The target was 50S ribosomal protein L30e from Candidatus Woesearchaeota.

Target sequence: MAKKKTIPFLQELKKLLETKKLVLGSERTIKLLKKNMLKKVILTINCDLKTLARIEKYAELSKVELQKTNYTNERLGTLCKKPFSISVIGVLE

Starting nanobody binder, numbered sequentially along the chain: QVQLQESGGGLVQPGGSLRLSCAASGDTDKILIVGWYRQAPGHQRELVAVKYSGEEGRYTESVKGRFTISRDNARKMVYLQMNSLKPEDTAVYYCNALAGERVGDVYTGKTYWGQGTQVTVSS

Modelled complex:
Amino acid sequence: MAKKKTIPFLQELKKLLETKKLVLGSERTIKLLKKNMLKKVILTINCDLKTLARIEKYAELSKVELQKTNYTNERLGTLCKKPFSISVIGVLE
Amino acid sequence: QVQLQESGGGLVQPGGSLRLSCAASGDTDKILIVGWYRQAPGHQRELVAVKYSGEEGRYTESVKGRFTISRDNARKMVYLQMNSLKPEDTAVYYCNALAGERVGDVYTGKTYWGQGTQVTVSS
């Protein structure tokens, strides 16, 4: 097991993909944040600033943990095995 | 737990300068990312500047070259230096911080907000 600084995140992401605990996209993530159904929210470094502000507002109101990454939305999309970019991921309880 | 308190807002003429301050208290050693947001009446809150620990700040395009975010860990302060102010900069400005843990290039934690300070740029 490599000691790269991102390996714990990549291993967690892979597990979450297999268990279908991921909610992809900002609008669905915000809806579930408002319902207290999320454990945390994962964000890319290049997340659109308006979207980032909305996520931070609702995450603070719901007291949900944020995980800010140095991955781009293109990279995160590839890691999730999707043909589109992903800037925001919700993690279900 | 982190508490944030902004100060330094006020009325200023176009072309003028203001320095906003944000005093942090509580678990300040766990603050990893700081930022400034603003909200004008009738608009959504927008990110103005964000600074990751050990990195240079990032800025929204409309303030690049005019605003500078900085952090003084010894004084537990976050600053926003605002130069060449324009009427469009009029807003309530909020300090924001993510406090938690860093593992590699991933920062995990909770976000905390101040109460805001009003900046009015009027001729």

All structures and binding effects described here, however plausible, were computed rather than measured.

## Position 52

With tryptophan in place of Tyr52 in the binder's CDR2, the mutant scored below the starting sequence. The tyrosine had only grazed target Ile45, Lys68 and Asn70. The mutant could not be docked reliably, so its contacts offered no explanation.

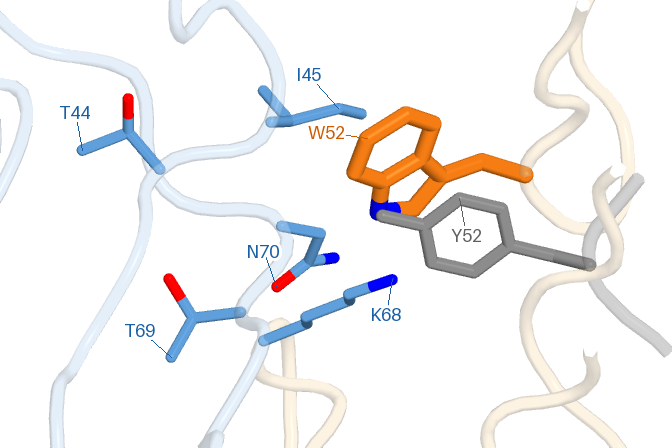
Tryptophan (orange) in place of binder Tyr52 (gray), with target residues including Ile45, Lys68 and Asn70 in blue. The close-ups each come from a single predicted structure, whose polar contacts are dashed; the text follows the consensus of the predictions, so the two can differ.

## Position 109

Leucine in place of Gly109 in CDR3 was disfavored by the calculation. The glycine had formed a backbone hydrogen bond with target Leu66, whereas the mutant had no dependable binding geometry. A side chain may have crowded this close approach of the two backbones.

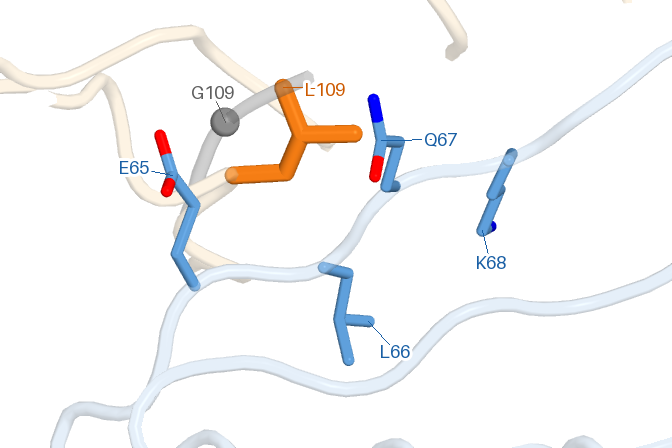
Leucine in place of binder Gly109, overlaid on the parent pose beside target Glu65 to Lys68.

## Positions 52 and 98

Tryptophan in place of Tyr52, together with phenylalanine in place of Leu98 in CDR3, gave much higher predicted affinity, and this mutant became the parent sequence. Binder Trp52 packed against target Ile45, Lys68 and Thr69, while Phe98 kept the leucine's contact with target Lys68 and reached Leu66. Binder Arg58 also gained target Asn46, although Gly109 lost its backbone bond.

Both rings thus met target Lys68, whose long aliphatic stem can suit aromatic faces. Because tryptophan alone had been disfavored, the gain depended on Phe98, possibly through cooperation between the rings.

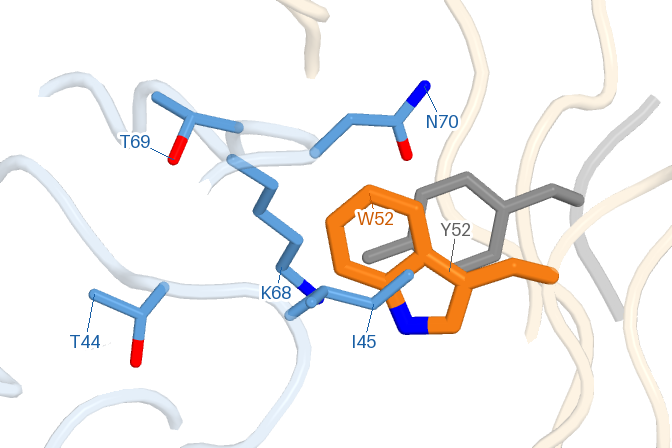
Tryptophan in place of binder Tyr52, beside target Ile45, Lys68 and Thr69.

## Positions 33 and 98

When the binder carried leucine in place of both Ile33 (CDR1) and Phe98, the modelled interface deteriorated sharply. Both parent residues had rested against target Lys68, with Phe98 also reaching target Leu66. No reliable pose remained, which suggested disrupted packing around the lysine, though the two effects could not be separated.

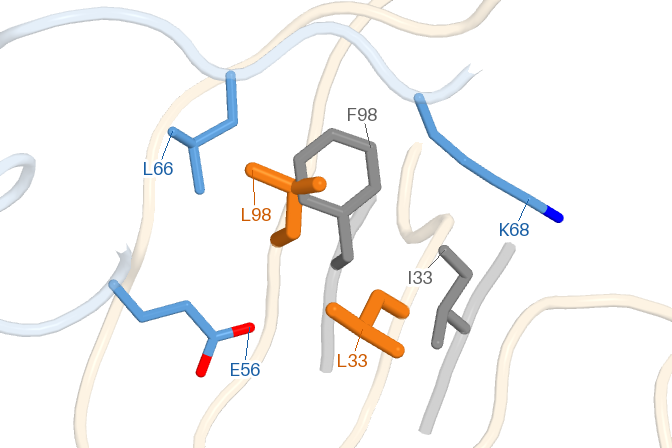
Leucine in place of binder Ile33 and Phe98, with target Glu56, Leu66 and Lys68.

## Position 105

Phenylalanine in place of Asp105 in CDR3 scored above the parent sequence and was carried forward. It preserved the backbone hydrogen bond to target Asn70 and the packing against Asn70 and Tyr71, and added contact with target Thr6. An aromatic ring may have suited this surface better than a carboxylate, which is costly to shield from water.

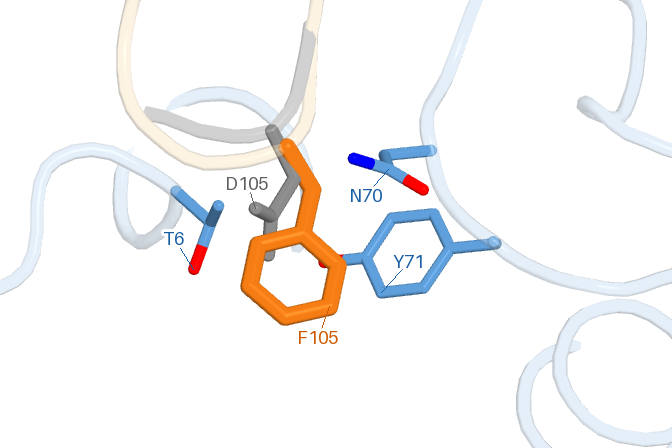
Phenylalanine in place of binder Asp105, near target Thr6, Asn70 and Tyr71.

## Positions 58 and 108

Histidine in place of Arg58 (CDR2), combined with serine in place of Thr108 (CDR3), was strongly disfavored by the calculation. The arginine had hydrogen-bonded to the target backbone at Ile45 and Cys47 and lain against Asn46 and Leu49. The threonine had only brushed target Glu65 and Gln67. The mutant could not be placed with confidence. Histidine's shorter reach was a plausible cause, but neither mutation was tested alone.

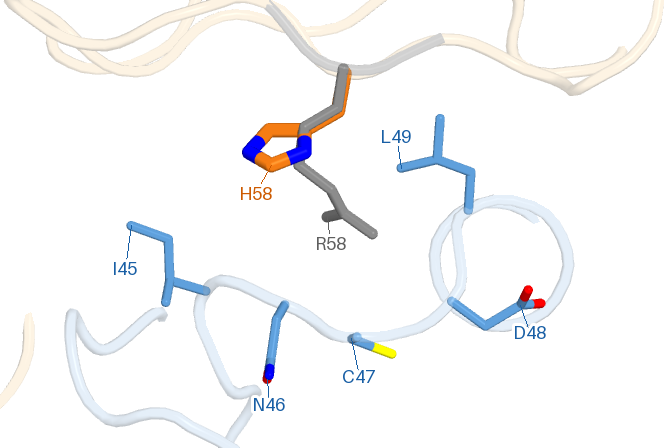
Histidine in place of binder Arg58, overlaid on the parent pose beside target Ile45 to Leu49.

## Positions 98 and 103

With leucine in place of Phe98 and threonine in place of Val103, predicted affinity was lower. These CDR3 positions had contacted target Lys68 and Lys5, respectively, and neither new residue held a consistent contact. Packing appeared elsewhere, between binder Gln44, Val50 and Tyr107 and target Lys57, Leu49 and Thr69, respectively, but apparently did not compensate.

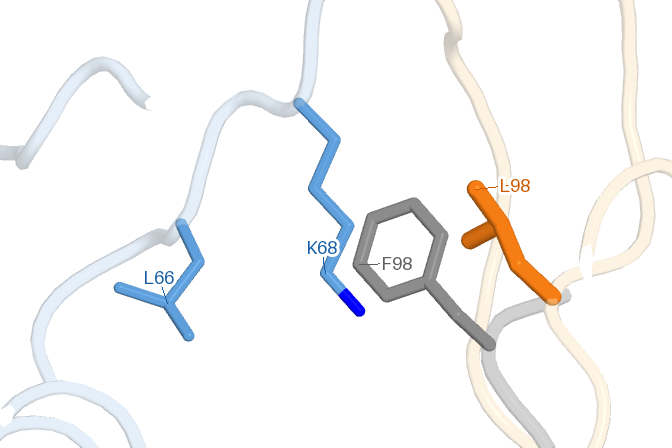
Leucine in place of binder Phe98, with target Leu66 and Lys68.

## Position 33

Valine in place of Ile33 improved the modelled interface and entered the parent sequence. Like isoleucine, it packed against target Lys68. Binder Trp52, however, exchanged packing against target Thr69 for a hydrogen bond to that residue's backbone and reached target Leu52, while binder Val106 gained contact with Thr69. The smaller branched side chain may have given the tryptophan room to settle.

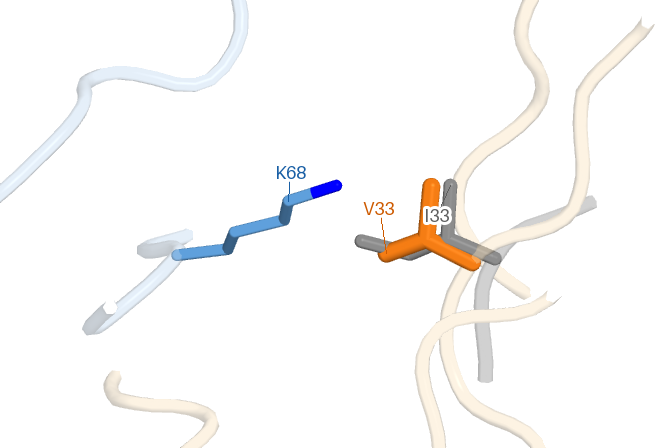
Valine in place of binder Ile33, beside target Lys68.

## Position 96

The mutant with valine in place of Asn96 in CDR3 scored far below the parent sequence. The asparagine had made only marginal contact with target Glu56, yet no trustworthy pose survived its replacement. The contacts did not explain so large an effect.

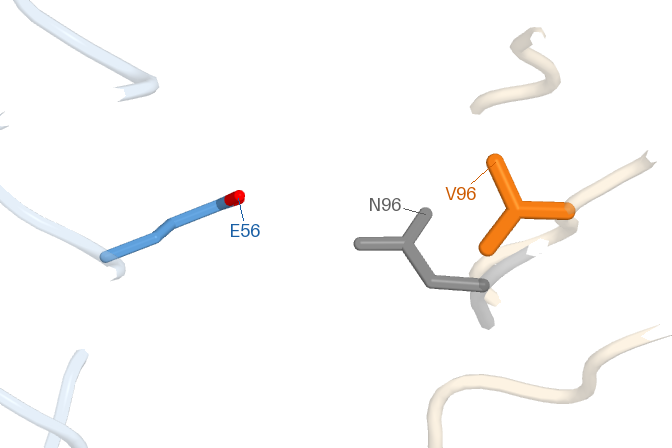
Valine in place of binder Asn96, with target Glu56.

## Positions 58 and 105

Isoleucine in place of Arg58 and threonine in place of Phe105 together gave much lower predicted affinity. The binding geometry became uncertain. Isoleucine could not supply the arginine's side-chain hydrogen bonds to target Ile45 and Cys47, and threonine offered less surface to target Asn70 and Tyr71. Either change may have been responsible.

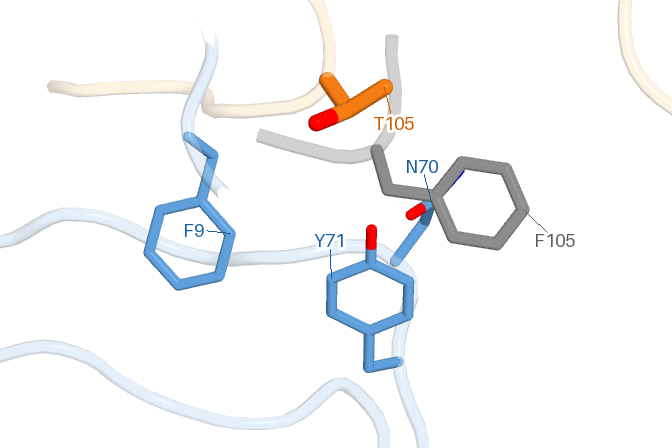
Threonine in place of binder Phe105, with target Phe9, Asn70 and Tyr71.

## Positions 33 and 98

With tryptophan in place of Val33 and valine in place of Phe98, the modelled interface deteriorated greatly. The parent's packing around target Lys68 and Leu66 gave way to an ill-defined complex. The pair still comprised a valine and an aromatic residue, which suggested that the placement of bulk mattered.

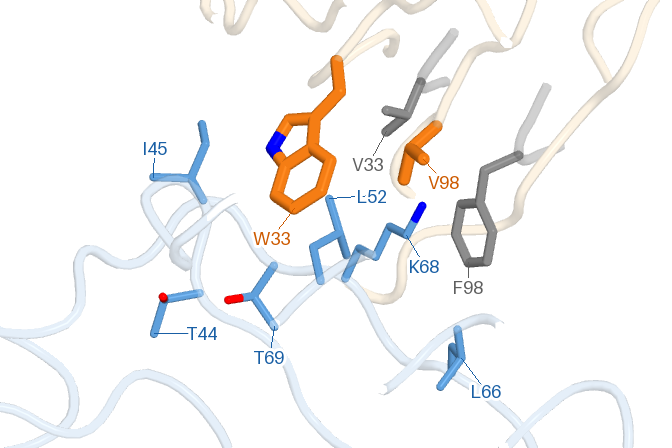
Tryptophan in place of binder Val33 and valine in place of Phe98, with target residues including Ile45, Leu66 and Lys68.

## Position 52

Isoleucine in place of Trp52 was heavily disfavored by the calculation. The tryptophan had spanned target Ile45, Leu52 and Lys68 and hydrogen-bonded to the Thr69 backbone, and the mutant yielded no convincing pose. Hydrophobicity alone seemed insufficient, since isoleucine lacks both the broad ring and its hydrogen-bond donor.

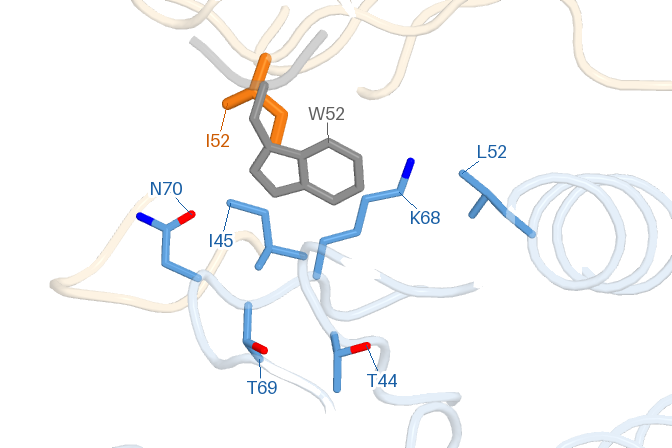
Isoleucine in place of binder Trp52, with target Ile45, Leu52, Lys68 and Thr69.

## Position 106

Alanine in place of Val106 in CDR3 scored far below the parent sequence. It still touched target Gln67 and Thr69 but no longer reached Phe9. Binder Trp52 lost target Leu52 and the Thr69 hydrogen bond, and binder Tyr37 lost target Ala53. New packing arose at target Thr69 and Asn70 (from Trp52) and Ile42 (from Phe105). The valine's methyl groups may have anchored the loop against Phe9 and so steadied the wider interface.

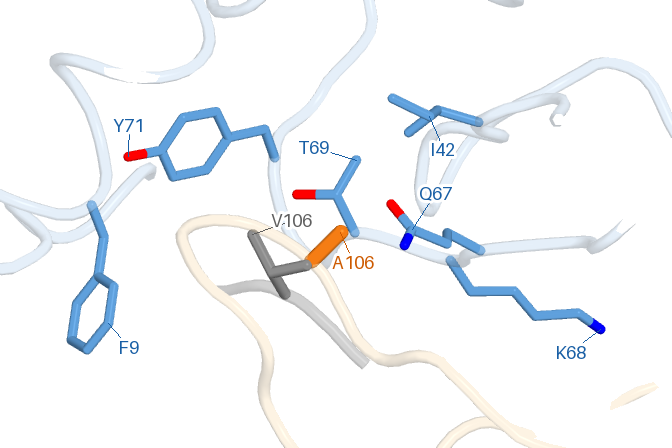
Alanine in place of binder Val106, near target Phe9, Gln67 and Thr69.

## Positions 98 and 101

For leucine in place of Phe98 with threonine in place of Glu101, predicted affinity was much lower. Binder Leu98 retained target Lys68 but lost Leu66, while position 101 had no stable target contact before or after. Binder Tyr107 lost its hydrogen bond to target Asn70, and binder Thr108 lost its contacts with target Glu65 and Gln67. Removal of the ring was the likelier cause, although an effect of Thr101 on loop shape could not be excluded.

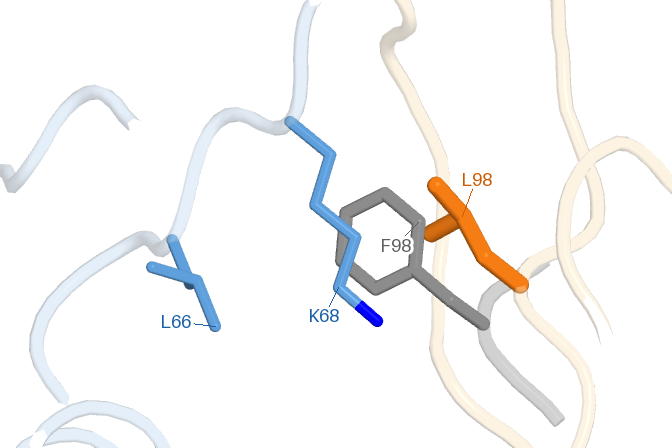
Leucine in place of binder Phe98, beside target Leu66 and Lys68.

## Position 59

Phenylalanine in place of Tyr59 in CDR2 scored about level with the parent sequence and was not retained. Both rings only skimmed target Leu49, so the hydroxyl appeared to contribute little.

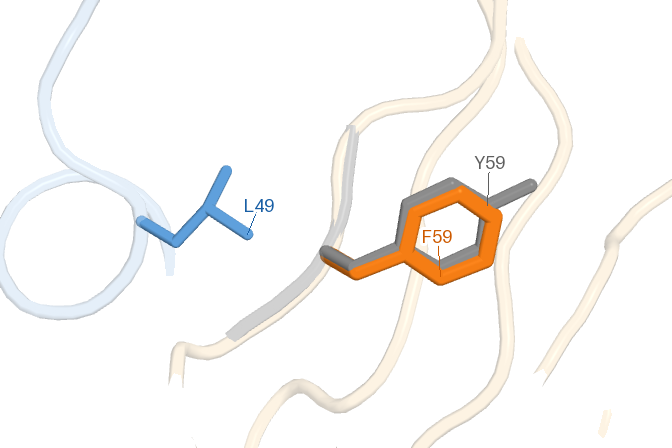
Phenylalanine in place of binder Tyr59, near target Leu49.

## Position 98

With proline in place of Phe98, the modelled interface deteriorated severely. Proline touched target Lys68 but not Leu66, and binder Tyr37, Arg58 and Tyr107 lost packing against target Ala53, Leu49 and Lys68, respectively. New contacts, including a salt bridge from binder Arg45 to target Glu60, apparently did not offset this. Proline may have constrained the CDR3 backbone as well as removing the aromatic surface.

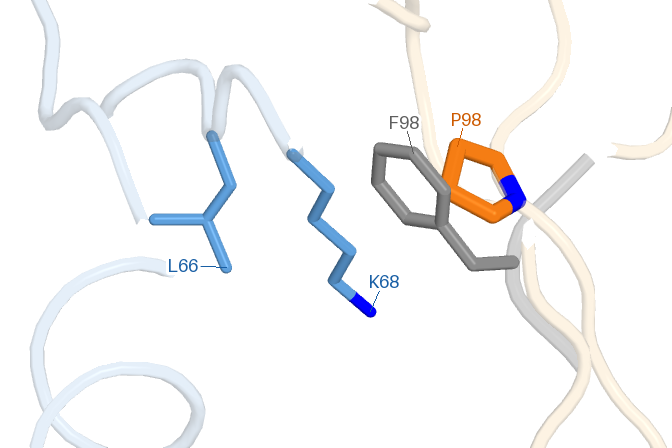
Proline in place of binder Phe98, with target Leu66 and Lys68.

## Final design and predicted preferences

The best design carried valine in place of Ile33, tryptophan in place of Tyr52, and phenylalanine in place of both Leu98 and Asp105. It scored far above the starting sequence, and its interface was predicted with confidence.

Final sequence: QVQLQESGGGLVQPGGSLRLSCAASGDTDKILVVGWYRQAPGHQRELVAVKWSGEEGRYTESVKGRFTISRDNARKMVYLQMNSLKPEDTAVYYCNAFAGERVGFVYTGKTYWGQGTQVTVSS

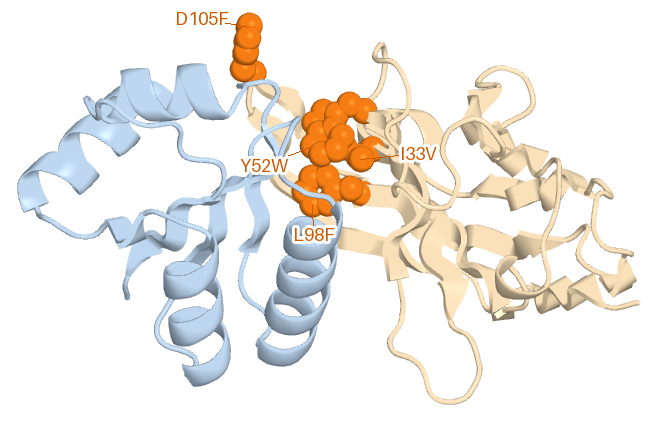
The final complex, with the target in pale blue, the binder in pale orange and the mutated side chains as orange spheres.

The predictions favored a binder that surrounded target Lys68 with phenylalanine at position 98, tryptophan at 52 and a compact valine at 33. Tryptophan was favored only alongside Phe98, and every mutant that removed Phe98 scored lower.

Along CDR3, they favored valine at 106 against target Phe9 and phenylalanine at 105 against target Asn70 and Tyr71; the contact with target Thr6 did not persist. Backbone hydrogen bonds joined binder Phe105 and Tyr107 to target Asn70 and Lys68, and binder Thr108 bonded to target Gln67. In CDR2, the long hydrogen-bond donor Arg58 appeared suited to the target backbone at Ile45 and Cys47, although it was changed only in double mutants. Framework residues Tyr37, Leu47 and Trp113 met the target helix from Leu49 to Glu60 and were never varied.

The calculation disfavored replacing the rings at binder positions 52 and 98 with aliphatic side chains, shortening Val106, and introducing leucine at 109 or valine at 96. Position 96 showed that even a residue with little target contact could be important to predicted binding.